An arginine near the end of a helix is the most distinctive residue of this site on a DUF1491 domain-containing protein from Alphaproteobacteria, because the starting 65-residue minibinder met it with both its first and third helices. Nothing here was measured: the structures and the outcomes are all computed.

Target sequence: MVMGLTTGLWVSAQIRLCDRAFIPAAVVRRGDPDVGTVLLKINRFEAGVTVFTQTSTLDDEAAWSRGTGPSPVSEPEADAYIARQVARDPDLWVLEIEDRKGEYKMIGKVV

Starting binder: SNKFSEEEYKRARKWLKELKELADVMNKSEKKNLQKILSANPEFRKIKKDFGGLEEFKELEKALQ

The two are predicted to dock like this:
Amino acid sequence: MVMGLTTGLWVSAQIRLCDRAFIPAAVVRRGDPDVGTVLLKINRFEAGVTVFTQTSTLDDEAAWSRGTGPSPVSEPEADAYIARQVARDPDLWVLEIEDRKGEYKMIGKVV
Amino acid sequence: SNKFSEEEYKRARKWLKELKELADVMNKSEKKNLQKILSANPEFRKIKKDFGGLEEFKELEKALQ
Repeated sequence: MVMGLTTGLWVSAQIRLCDRAFIPAAVVRRGDPDVGTVLLKINRFEAGVTVFTQTSTLDDEAAWSRGTGPSPVSEPEADAYIARQVARDPDLWVLEIEDRKGEYKMIGKVV
Repeated sequence: SNKFSEEEYKRARKWLKELKELADVMNKSEKKNLQKILSANPEFRKIKKDFGGLEEFKELEKALQ
């Protein structure tokens, strides 16, 4: 569940919102539509990649941690991180957002 | 009168229909949560301001009830 939606529906909503804003977004990996959690791969190309890991919510708000650390990393480093997370939890979703202009606004807090 | 190009209206209508299709498969609680997500989103606020008079917008609002 993310913000009171099953994960599959939440991911679909994010893709629609990104599409309206002309921000390319794609499901790189499908997880479990009901209980799967989300890895958000924010790809800013020359500015690097950050992978956000869904954490426990305090209320109805989504919460994220920077799984790849406080600074952007190379795409191979990000993909290696993702591969390790998927290996431990095969129910994970991986959503990639191509945020070239830095305009994507994550809903929820970053912890 | 038309404030936007035909292409802009077509894109807005298509987007609104796609959101309605998503809402149509949701239960009442999920629809309420989608409304919160949309209301906080700047692109949705722009659509409501610019295209809120479209039949497709009214259909989306009905689907979210």

That arginine is the target's R20. Its helix also carries L9, S12, A13, R16 and L17, and is preceded by a loop containing M3 to T6. Each round changed the best design so far and was compared with it.

Round 1 tried F57Y, and predicted affinity stayed about the same. Neither ring made a lasting target contact from this position in binder helix 4, so the added hydroxyl had no evident partner.

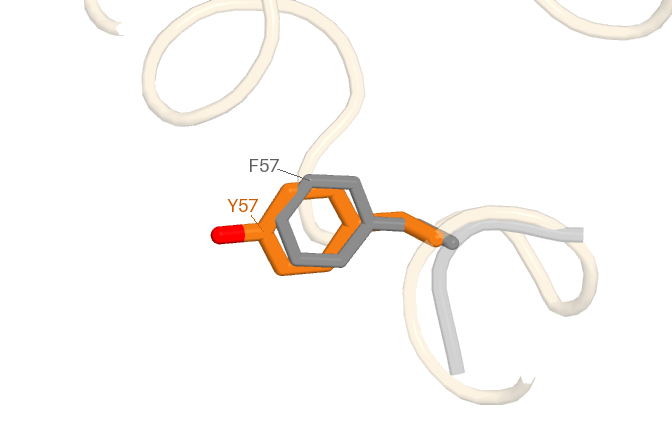
F57Y, with the old side chain gray and the new one orange; target residues, blue in the close-ups, are too distant to appear here. Each close-up shows one of several predicted models, with close polar atoms joined by dashes; a bond that most other predictions lack is treated as absent in the text.

In round 2, N33Q ranked lower. N33, in binder helix 2, had rested against the target's G4 and hydrogen-bonded to its backbone. Q33 only grazed target T6 and L9, and the binder sat differently. An extra methylene may have put the amide out of register with the loop.

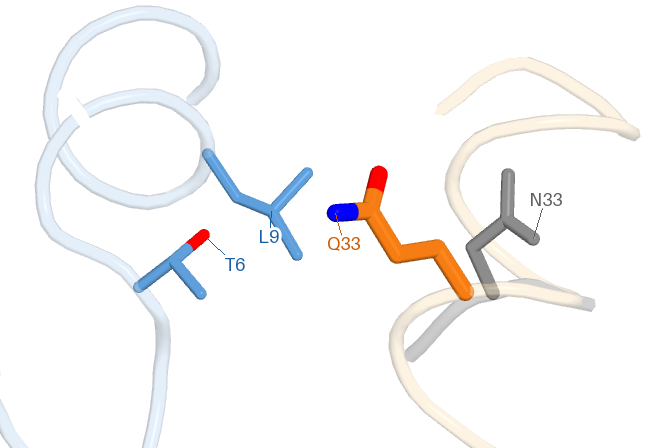
N33Q beside target T6 and L9, with the old binder overlaid on the new pose.

Round 3 paired E30D with E43D, and predicted affinity fell. The pose changed, with binder position 30 moving from target L5 to L9, while position 43 in helix 3 left target R20 and A21 for a faint contact with D60. The shorter acids may have lacked reach, though neither was tested alone.

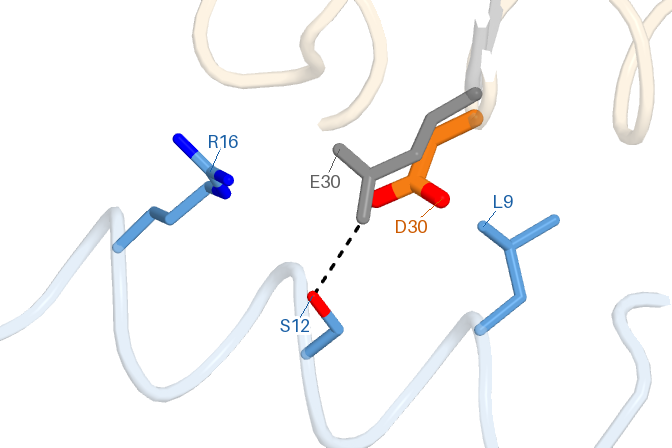
E30D with target L9, S12 and R16, the old binder overlaid on the new pose.

L34P and L38F came together in round 4 and ranked far lower. Both leucines lay in binder helix 2, L34 brushing target L5 and A13, and L38 brushing target L17. The variant could not be placed reliably. Proline plausibly disrupted the helix, but the phenylalanine may have contributed.

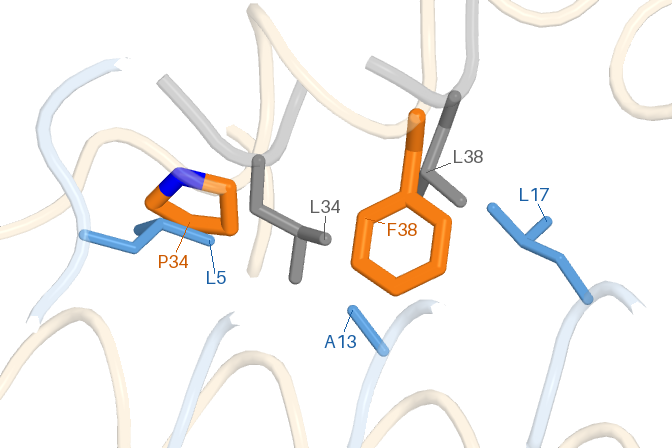
L34P and L38F superimposed on the earlier pose, with target L5, A13 and L17.

With K36R in round 5, the ranking was essentially unchanged. The lysine in binder helix 2 had no consistent partner, and the arginine only skimmed target M3, D60 and E61, without a salt bridge to either acid.

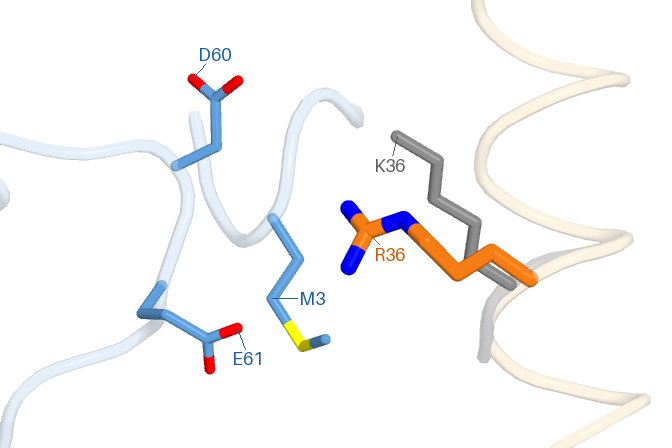
K36R with target M3, D60 and E61.

Round 6, W15H, also ranked about level. In binder helix 1, W15 had lain against target R20 and hydrogen-bonded to the backbone of R16, whereas H15 met target M3 in a different pose. The contacts do not explain why so much rearrangement made so little difference.

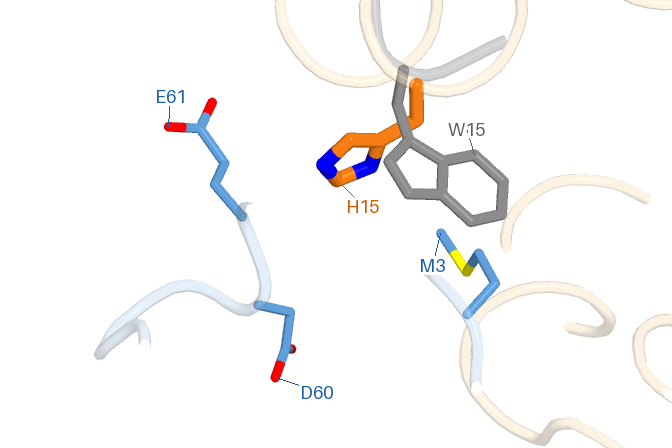
W15H with target M3, D60 and E61, the old binder overlaid on the new pose.

In round 7, I47V was predicted to boost binding greatly, and it became the first swap carried forward. Both side chains, in binder helix 3, sat against target R20, so the contacts alone give no reason. Valine is one carbon smaller and perhaps let the helix settle more comfortably against the arginine.

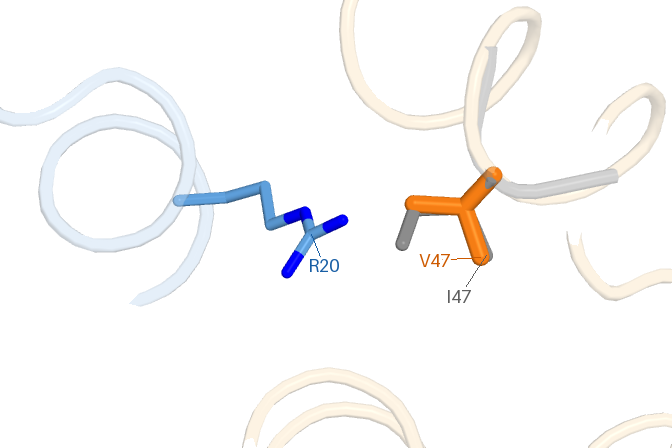
I47V next to target R20.

Round 8 introduced L34F; predicted affinity rose and the swap was kept. Where leucine had hardly reached target L5 and A13, the ring packed against both, probably filling spare hydrophobic space beside the small alanine. The gain came even though binder M26 lost target L9 and binder N33 lost its hydrogen bond to target G4.

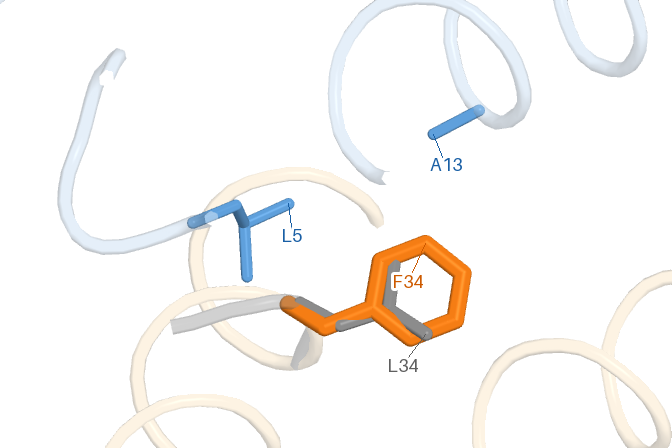
L34F with target L5 and A13.

E30I, in round 9, left predicted affinity much as it was and was not kept. Isoleucine leaned on target L5 as glutamate had, suggesting that this contact did not need a charge. Binder N33 regained its bond to target G4, while binder M26 lost target L5.

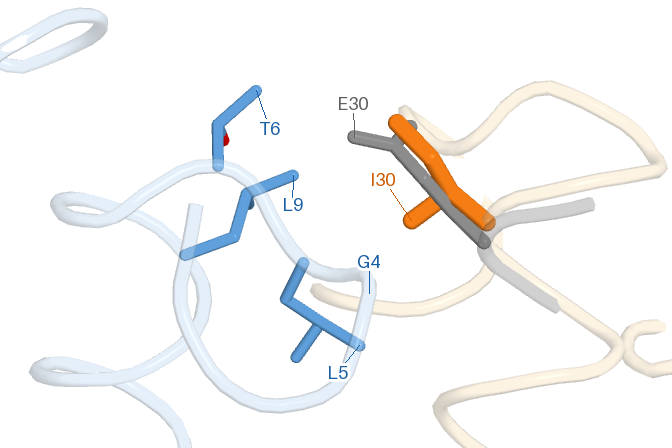
E30I with target G4, L5, T6 and L9.

Round 10 combined V25K and P42E, which ranked higher and joined the best design so far. In binder helix 1, K25 lay against target L9, which valine had only brushed, presumably using the long hydrocarbon part of lysine. In helix 3, E42 came just within reach of target K105, where proline had no lasting contact. Either swap, or both, could account for the gain.

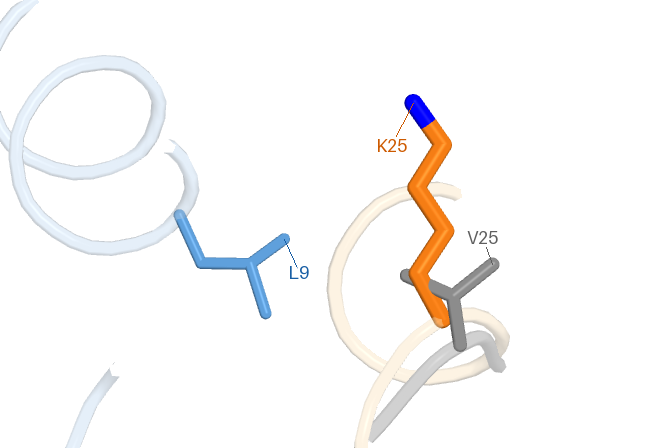
V25K next to target L9.

Round 11 made N2S, with no real change in rank. This binder loop position had no stable contact with the target as either residue.

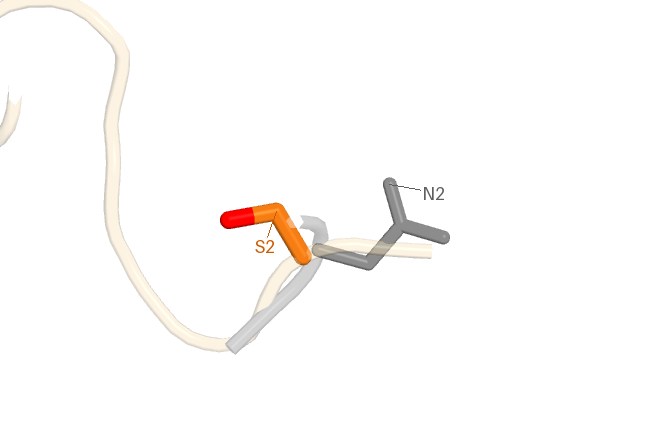
N2S, with no target residue near enough to show.

With E30Q and I37P in round 12, predicted affinity fell sharply. Binder E30 had touched target L5 and hydrogen-bonded to the T6 backbone, while binder I37 had covered target M3 and L5. In the altered pose, Q30 met target F22 and P37 grazed target R16. A proline inside helix 2 is the likelier culprit, since position 30 had tolerated isoleucine, but the pair was not separated.

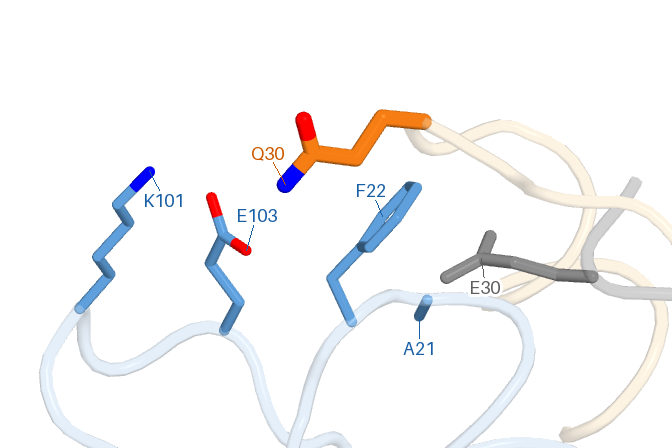
E30Q with target A21, F22, K101 and E103, the old binder overlaid on the new pose.

E18D ranked about the same in round 13. The shorter acid in binder helix 1 preserved the packing and salt bridge with target R16 and no longer sat near the like charge of target D19. Binder L19 gained contact with R16, but binder K14 brought a positive charge close to it, so small effects may have cancelled. E18 stayed.

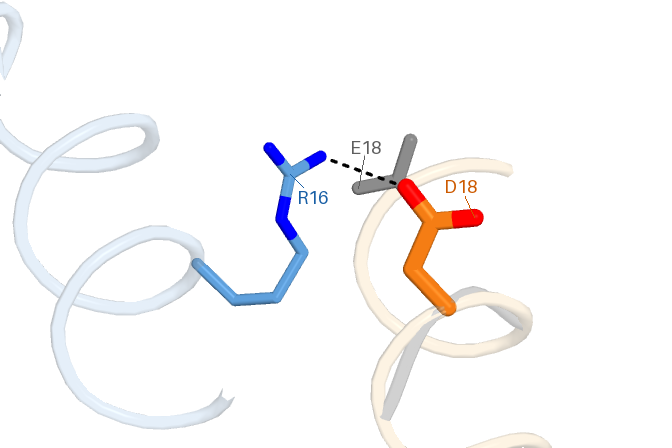
E18D next to target R16.

In round 14, E42D made no appreciable difference to predicted affinity. Aspartate turned a marginal contact with target K105 into a salt bridge, and binder N33 picked up target M3. An ion pair at the rim may repay little more than the cost of shedding water. E42 was retained.

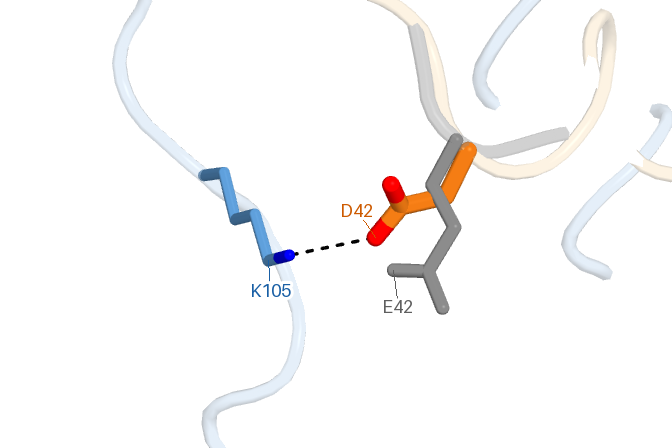
E42D next to target K105.

Round 15 tested L38Y, which was predicted to diminish binding. The leucine's light touch on target L17 disappeared and tyrosine found no steady replacement, although binder L19 gained target R16. The larger, more polar ring may have fitted poorly in this part of helix 2.

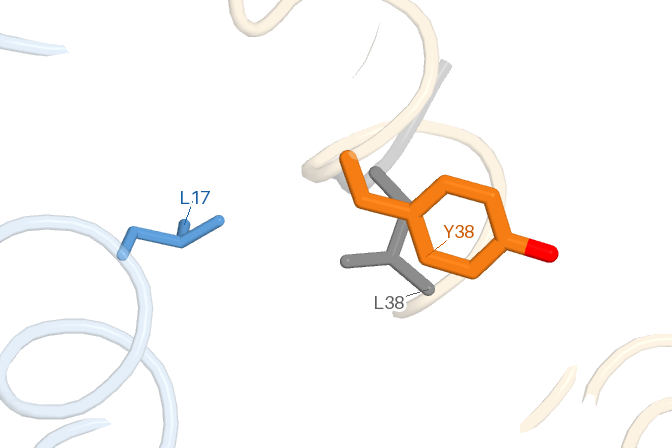
L38Y with target L17.

L38P followed in round 16 and ranked far lower. Leucine had made only slight contact with target L17, yet with proline no dependable pose emerged. That suggests damage to binder helix 2, since proline lacks the backbone NH needed for helical hydrogen bonding.

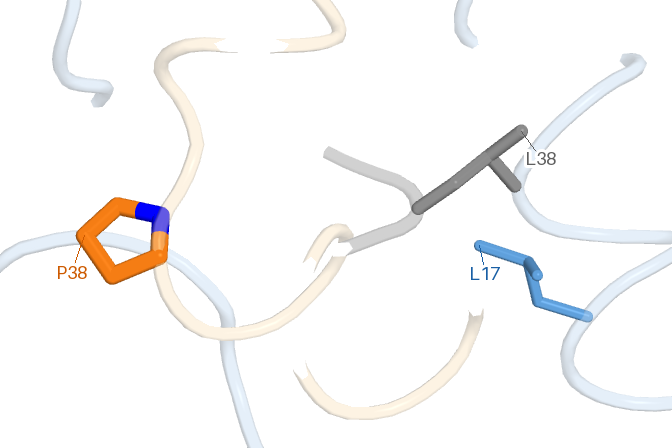
L38P superimposed on the earlier pose, with target L17.

For M26L with N41M in round 17, predicted affinity was much lower. Both positions lie in binder loops. L26 held target L9 but lost L5, while M41 kept target L17 and added I107. Binder K25 also lost target L9, and binder E30 its bond to target T6. Those losses may have outweighed the new contact, but neither swap can be blamed individually.

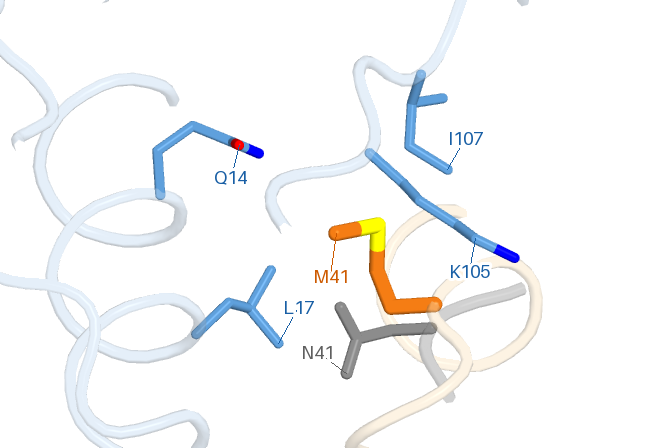
N41M with target Q14, L17, K105 and I107.

Round 18, L22F, ranked lower. The ring in binder helix 1 retained leucine's contacts with target S12 and A13 and added R16, and binder N33 recovered its bond to target G4. However, binder K25 came off target L9 and binder E30 lost its bond to target T6, as though the extra bulk had nudged the neighboring interface apart.

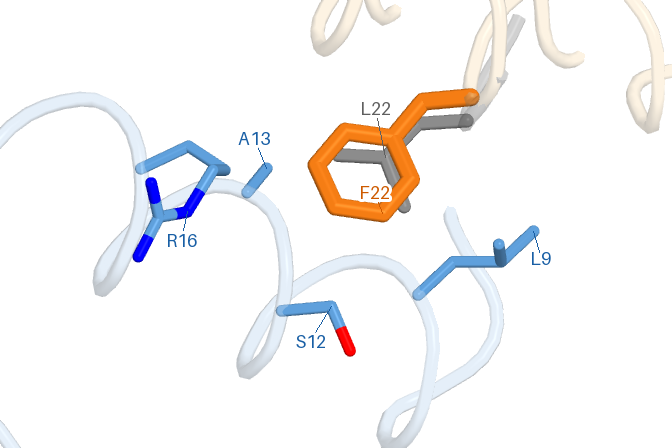
L22F with target L9, S12, A13 and R16.

Round 19 joined E18M to N41L, and predicted affinity fell steeply. Binder M18 still touched target R16 but could not form the salt bridge, while binder L41 reached target I107 as well as L17. Losing the charge pair is one plausible cause. A hydrophobic residue at 41, shared with round 17, is another.

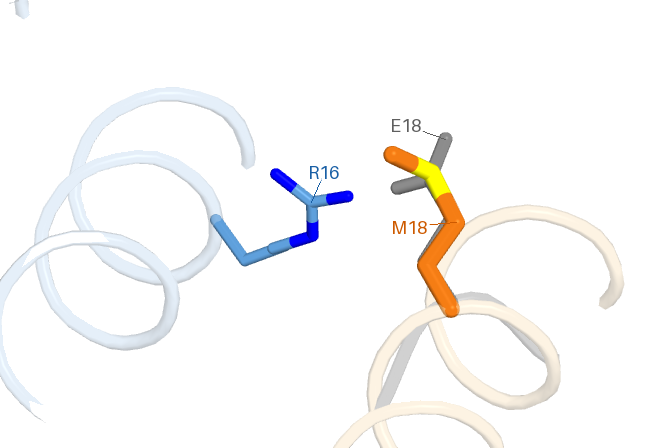
E18M next to target R16.

The best design overall was the one from round 10, carrying V25K, L34F, P42E and I47V. It ranked far higher than the start, and its interface was predicted with confidence.

Final binder: SNKFSEEEYKRARKWLKELKELADKMNKSEKKNFQKILSANEEFRKVKKDFGGLEEFKELEKALQ

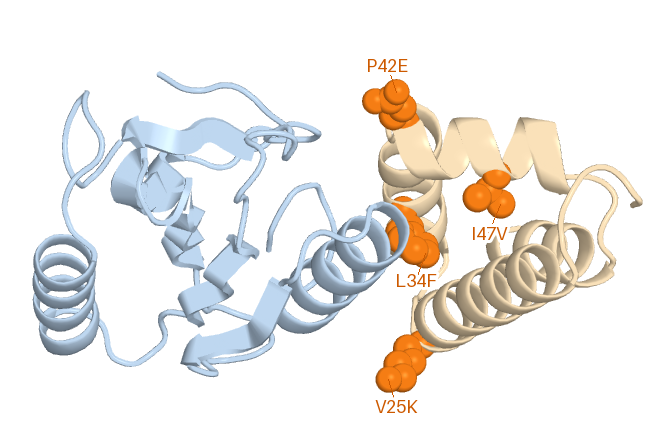
The whole final complex, with the target pale blue, the binder pale orange and the side chains that differ from the start as orange spheres.

For this target, the predictions favor a binder that covers both the helix and the loop before it with carefully sized side chains. Around target R20, that meant valine rather than isoleucine at binder position 47, alongside R11, W15 and E43, although histidine was tolerated at 15. Target R16 paired with an acid of either length at binder 18, and target S12 and A13 suited leucine at binder 22.

Toward the loop, the predictions favor phenylalanine at binder 34 against target L5 and A13, with binder M26 and I37 supplying further hydrophobic cover and binder N33 beside target G4. Position 30 accepted glutamate or isoleucine, and binder K25 and E42 were favored as a pair.

On the binder, they argue against proline in helix 2, phenylalanine at 22, tyrosine at 38, glutamine at 33, and shortening the acids at 30 and 43 together. Hydrophobic replacements for N41, leucine at 26 and loss of the charge at 18 also look risky, though that evidence comes only from paired swaps.